Designing a minibinder for a putative DNA alkylation repair enzyme

The target was a putative DNA alkylation repair enzyme from Spiroplasma, or possibly one domain of it: MNDFNNEIMQLKNIFEKNCDEETKIKQEKFLLNNFQFYGILTGKRKPLIKGLLSEWNKKYPNFNDKKALFKELYYQPQREFKYSAIEFLNLWWQKNLTFDDLDWLLALIRMDIWWETVDNVDDIFGQILFNHNDQPAARIYINKLINDEDDWVKRIAIQLQLNFKEKMDVDLIFALVEPLLTTTNFYLIRSIGWALRNAKRVAPEKVESFIIRNNISNKIIAVINEH

The starting binder had 82 residues: MSEKEEEEERQLEKFFALMDRVRHRRDRDDDDDYDDDGRGSSRFFSFDLLDNMDDEDFEEFFKLQENLARLFGDDFRREPRQ

Computed backbone of the complex, before any changes:
Amino acid sequence: MNDFNNEIMQLKNIFEKNCDEETKIKQEKFLLNNFQFYGILTGKRKPLIKGLLSEWNKKYPNFNDKKALFKELYYQPQREFKYSAIEFLNLWWQKNLTFDDLDWLLALIRMDIWWETVDNVDDIFGQILFNHNDQPAARIYINKLINDEDDWVKRIAIQLQLNFKEKMDVDLIFALVEPLLTTTNFYLIRSIGWALRNAKRVAPEKVESFIIRNNISNKIIAVINEH
Amino acid sequence: MSEKEEEEERQLEKFFALMDRVRHRRDRDDDDDYDDDGRGSSRFFSFDLLDNMDDEDFEEFFKLQENLARLFGDDFRREPRQ
Repeated sequence: MNDFNNEIMQLKNIFEKNCDEETKIKQEKFLLNNFQFYGILTGKRKPLIKGLLSEWNKKYPNFNDKKALFKELYYQPQREFKYSAIEFLNLWWQKNLTFDDLDWLLALIRMDIWWETVDNVDDIFGQILFNHNDQPAARIYINKLINDEDDWVKRIAIQLQLNFKEKMDVDLIFALVEPLLTTTNFYLIRSIGWALRNAKRVAPEKVESFIIRNNISNKIIAVINEH
Repeated sequence: MSEKEEEEERQLEKFFALMDRVRHRRDRDDDDDYDDDGRGSSRFFSFDLLDNMDDEDFEEFFKLQENLARLFGDDFRREPRQ
């Protein structure tokens, strides 16, 4: 079994060579000092590692090796490793991940979870769930997400369809957000507002009726009306 | 509306205005997320958002972040669940 120490060290060496203390301080403060960074902006980081991620995707054709490398990258404490892990995942998830892999992905995403990591994986969950051939099972899974004890997992459920446009199931959006409309959680208020804003572009009359029927709070309305 | 609720709405509006300015600061003639659906090219949040912030944007963001943390409490900060 590969321990991927060489791959971890390759990224670590790139990050250490290209990081900056002022950038590190700003990035860490941006996430409320909850997490460590090396201090390398995405515009510099992505070009430096793109070839390496592509090489690893080819070097490890076995799906279980890809999952194990993702795990080792995602386990590292610095956020640049998590961003790079998600970028590696983006090279292979469409052809390799299925409904049966969602619990594996969710378990890893719970590690040091925050809005910026959730927002970069929510569409993966959405695409897998809505394209699954057993839609009753997918709906059960969606209900599991929205009822999770962790509000970050509820955010995944709310944001599954943000990119669906005309394919959006607007009635499902209503069913998922309605029990949460009194939340005081800033990040859930944002998620609910974004989901309803995108639903409004698809079904404006349904959304207006939903807003009126539920006396939607001014905080959520502000998000819905965001430019 | 209570004084706290008015302050919360004001801080949220400032936060949204800042994020909107940062997203639209890019100098591009053909912006595919032009109609503001919150997710351009399959991304709601891009890891490059910070790349687009100058020093004044960071100072404004940090002030808003502190105000929002005060107003929303534990749900804004990373407080462990009991």

The site was mostly helical. The binder's first and fourth helices gathered around target Phe186, its third lay against target Thr42, and its Leu50, Met53 and Phe61 covered target Phe30. Its tail ran along the target's Thr184 to Tyr187 stretch. All structures and outcomes here were computed, and none came from an assay.

From what the model said, the first mutation, S42Q, likely had no effect on binding. Ser42, in a binder loop, had only grazed target Asn163. The longer glutamine also reached target residues such as Leu162, Trp194 and Arg201, but just as lightly. The starting sequence remained the working design.

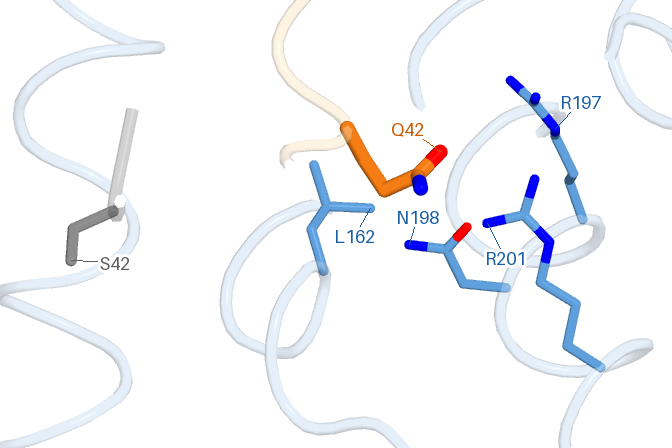
S42Q with the old binder overlaid on the new pose, showing the old side chain in gray, the new in orange, and target Leu162, Arg197, Asn198 and Arg201 in blue. Only one of the repeated predictions is pictured each time, with dashes for its possible hydrogen bonds; a bond that most other predictions lack is treated as absent in the text.

The call for R39P was that predicted binding stayed flat. Binder Arg39, another loop residue, had formed a salt bridge with target Asp122 and a hydrogen bond to the backbone of target Asp119. Proline held no lasting contact, which suggests those bonds were worth little. It was not kept.

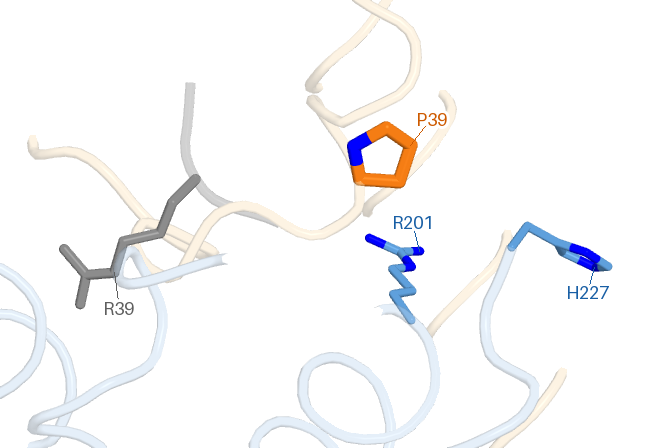
R39P with the old binder overlaid on the new pose, showing target Arg201 and His227.

When D36E, D51S and L68I were introduced, the predicted complex was far weaker. Binder Asp51 had hydrogen-bonded to the backbone of target Thr42 and Gly43, Leu68 had rested on target Phe186, and Asp36 had skimmed target Arg201. Serine may be too short to replace that aspartate, but the variant could not be placed reliably, so the cause stayed open.

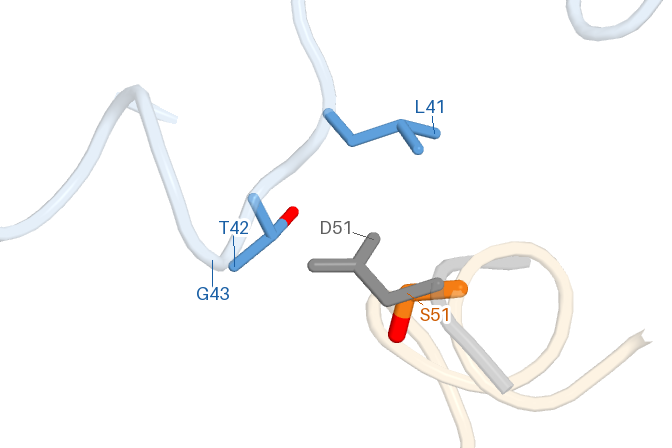
D51S with target Leu41, Thr42 and Gly43.

According to the model, F15W, F44Y and F61P together likely diminished binding. The binder's Phe15 had touched target Phe186, its Phe44 target Leu162 and Trp194, and its Phe61 target Phe30. Proline could have disrupted the fourth helix, though no dependable structure emerged to show it.

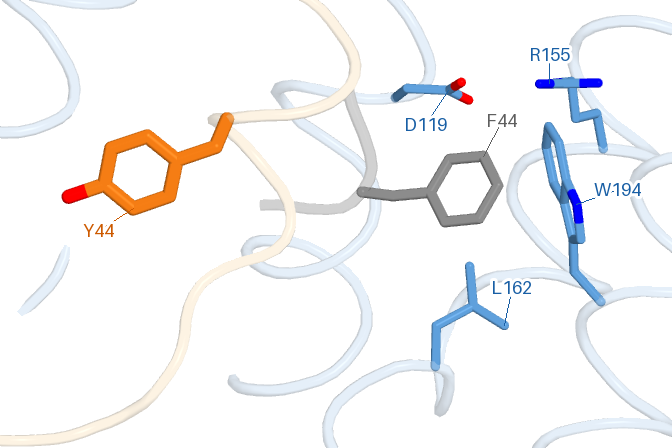
F44Y overlaid on the earlier design's pose, with target Asp119, Arg155, Leu162 and Trp194.

For R39I, the prediction was essentially unchanged binding. Isoleucine traded the arginine's polar bonds for a contact with target Lys165, again suggesting that the salt bridge was dispensable. The working design stayed as it was.

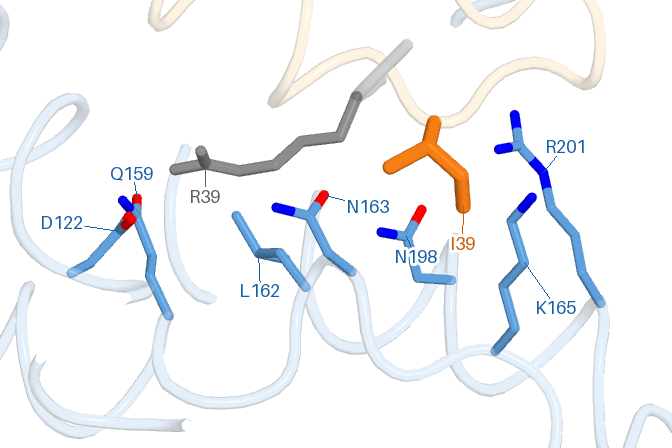
R39I with target residues including Asp122 and Lys165.

With L50V, D51T and R78L in place, the modelled complex was weaker. Binder Leu50 had nestled against target Gln27 and Phe30, while Arg78 had lain against target Asn34 and Trp114 and bonded to the Ile113 backbone. Replacing binder Asp51 again put its bonds to the target backbone at risk. The variant's position was too uncertain to single out a cause.

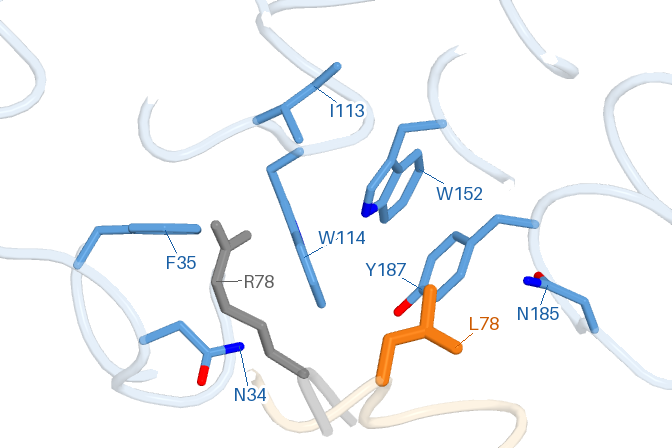
R78L with target residues including Asn34, Ile113 and Trp114.

The model indicated that R39E, L50V and D75Y likely reduced binding. Binder Glu39 found no stable partner, while Val50 retained the leucine's neighbours. Tyr75 still touched target Thr184 but lacked the aspartate's hydrogen bond. The binder shifted, and its Phe76 lost a backbone hydrogen bond to target Tyr187. A loosened tail is one plausible explanation, although D75Y was never tried alone.

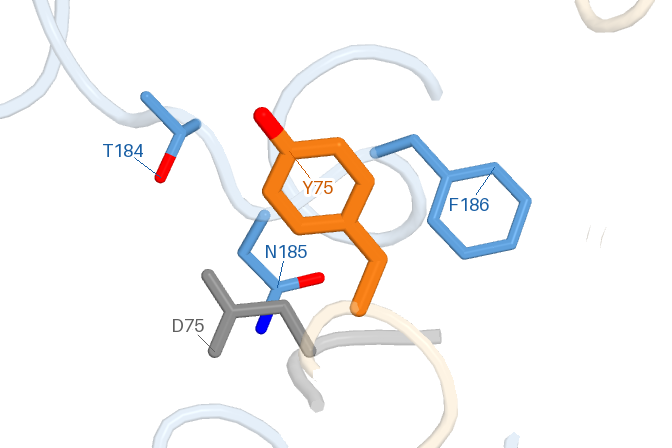
D75Y with target Thr184, Asn185 and Phe186.

The call for R77T, made on the still unchanged starting sequence, was that predicted binding rose sharply. Both side chains merely brushed target Leu32 and Trp114, with threonine also near Asn34, so direct contacts did not explain the gain. However, the binder settled differently. Its Gln65 bonded to the backbone of target Phe30, its Asp75 paired backbone to backbone with target Phe186, and its Arg78 formed a salt bridge with target Asp151. The short, branched threonine may have favored a better-fitting tail shape. This variant became the working design.

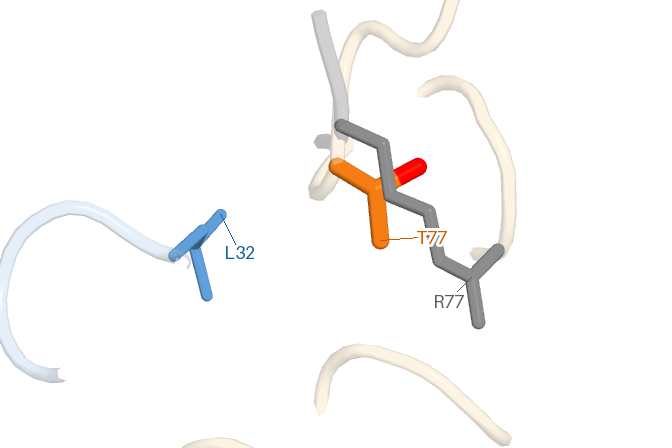
R77T with target Leu32.

When E9L, S46A and F47Y were added, the computed complex was tighter. Binder Leu9 gave up a hydrogen bond to target Asn218 but lay against both that residue and Lys219. Ala46 met target Trp115, where serine had only grazed Asn120. Tyr47 stayed against target Tyr83 and Asn120, left Ile86 and Glu116, and exchanged a backbone bond to Thr42 for packing. Better nonpolar fit may have outweighed the lost bonds. All three mutations were carried forward.

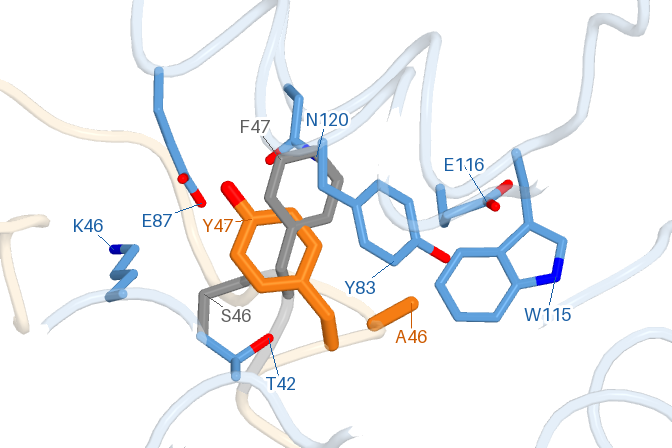
F47Y and S46A with target residues including Thr42, Tyr83, Trp115 and Asn120.

Going by the model, E8Q likely made no real difference to binding. Glutamine replaced a salt bridge to target Lys219 with a hydrogen bond, apparently an adequate substitute, while binder Glu5 lost its bond to target Asn218. The working design kept Glu8.

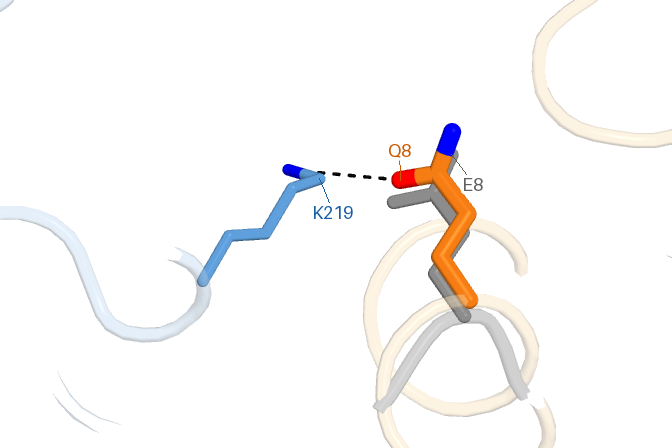
E8Q with target Lys219.

For F15Y, D48S and F62E, predicted binding was up. Binder Phe62 had leaned on target Lys26 and Lys29, and glutamate answered that positive patch with a salt bridge to Lys29. As the binder shifted, its residue 15 moved from target Arg190 to Phe186, its Ser48 sat more firmly on target Thr42, and its Met19 reached target Phe30. Binder Asp55 also escaped the like charge of target Glu22. Both charge matching and packing may have helped, and the three mutations joined the working design together.

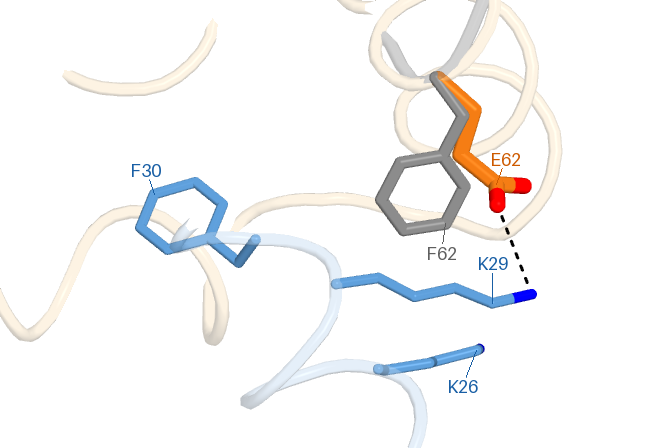
F62E with target Lys26, Lys29 and Phe30.

When L12F, R39H and Q65R were introduced, the predicted complex was about as tight as before. Binder Phe12 kept the leucine's contacts and added target Ile189 and Val223. However, His39 lost the arginine's contact, by then with target Asn90, and Arg65 lost the bond to the backbone of target Phe30. Gains and losses may have cancelled, and the variant was set aside.

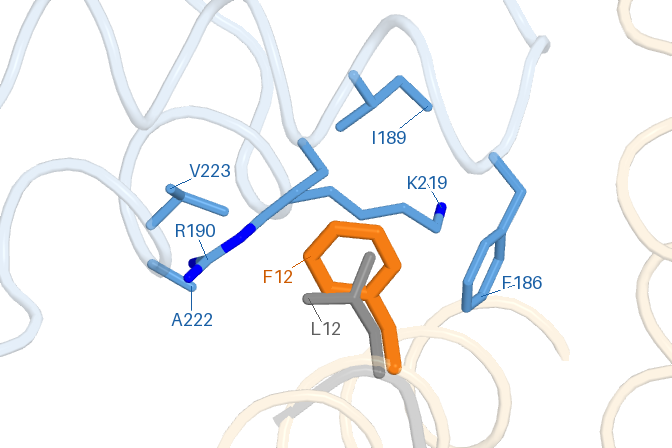
L12F with target residues including Phe186, Ile189, Lys219 and Val223.

From what the model said, A17R likely left binding unchanged. Ala17, on the binder's first helix, had no consistent target partner, and even arginine scarcely reached target Glu226. It was not adopted.

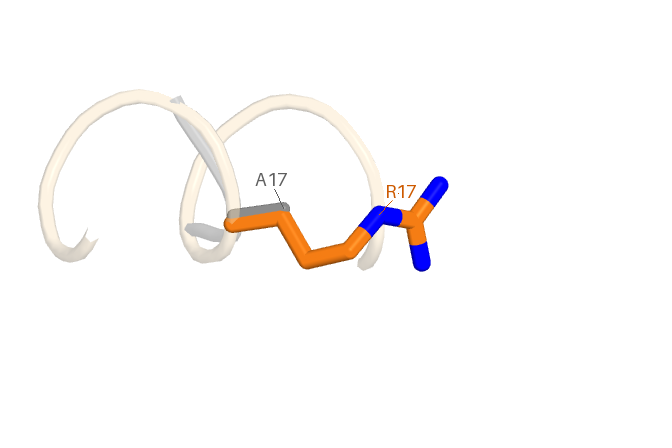
A17R, with no target residue close enough to be drawn.

The computed call for F45M was flat binding. The loop phenylalanine had only skimmed target Lys46 and Asn120. Flexible methionine fitted more closely against Asn120, apparently to little benefit, so binder Phe45 stayed.

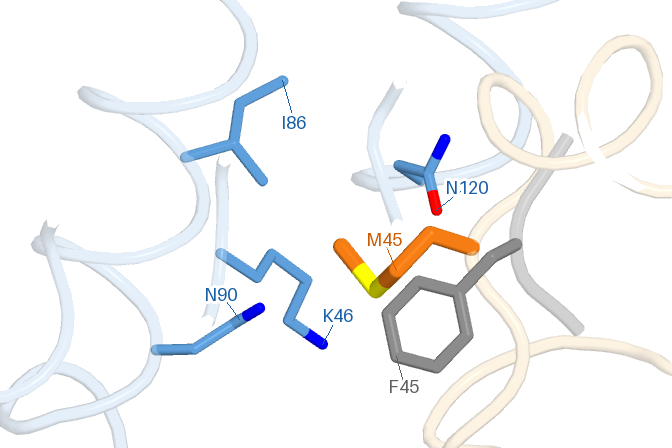
F45M with target Lys46, Ile86, Asn90 and Asn120.

With F16R, F45L and L68P introduced, the modelled complex was far weaker. Binder Phe16 had sat against target Phe186, Arg190 and Val223, whereas arginine met Glu226 instead. Binder Leu45 found target Lys46, but Pro68 lost touch with target Phe186 and may have distorted the fourth helix. The binder moved, and its Met19 left target Phe30 and Trp115. Stripping nonpolar cover from these rings probably contributed to the drop.

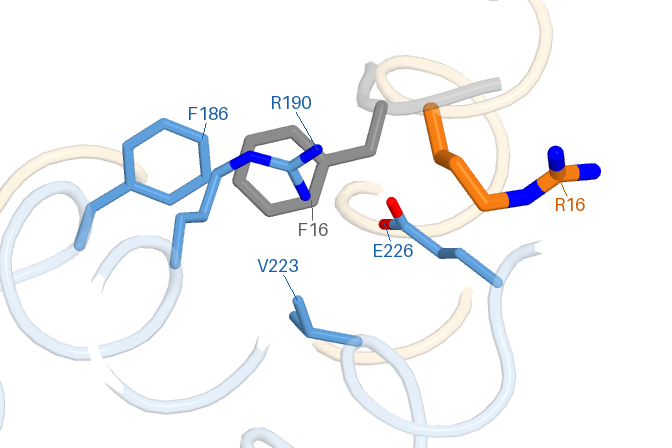
F16R with target Phe186, Arg190, Val223 and Glu226.

The best design, predicted to bind far better than the start, carried E9L, F15Y, S46A, F47Y, D48S, F62E and R77T: MSEKEEEELRQLEKYFALMDRVRHRRDRDDDDDYDDDGRGSSRFFAYSLLDNMDDEDFEEFEKLQENLARLFGDDFTREPRQ

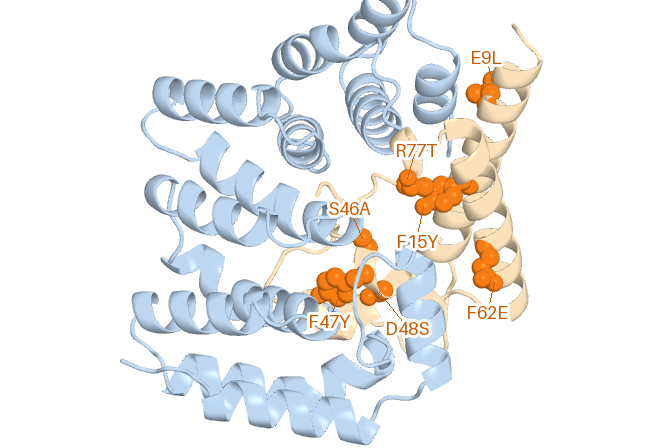
The final complex, with the target pale blue, the binder pale orange and the mutated side chains as orange spheres.

The predictions favor a binder that surrounds the target's aromatic rings with nonpolar and aromatic side chains. Binder Leu12, Tyr15, Phe16, Leu68, Phe72 and Phe76 enclosed target Phe186, while binder Met19, Leu50, Met53 and Phe61 covered target Phe30. Polar anchors completed the fit: binder Asp51 at the backbone of target Thr42 and Gly43, Asp75 at target Thr184, and Arg78 at target Asp151. Acidic side chains at binder positions 55 and 62 suited target Lys26 and Lys29.

Threonine at binder position 77 was the only gain traced to a single mutation, while positions 8, 17, 39, 42 and 45 tolerated the single changes tried. The predictions argue against proline in the fourth helix, charge at position 16, and replacing Asp51 or Asp75, though each warning rests on variants with several mutations.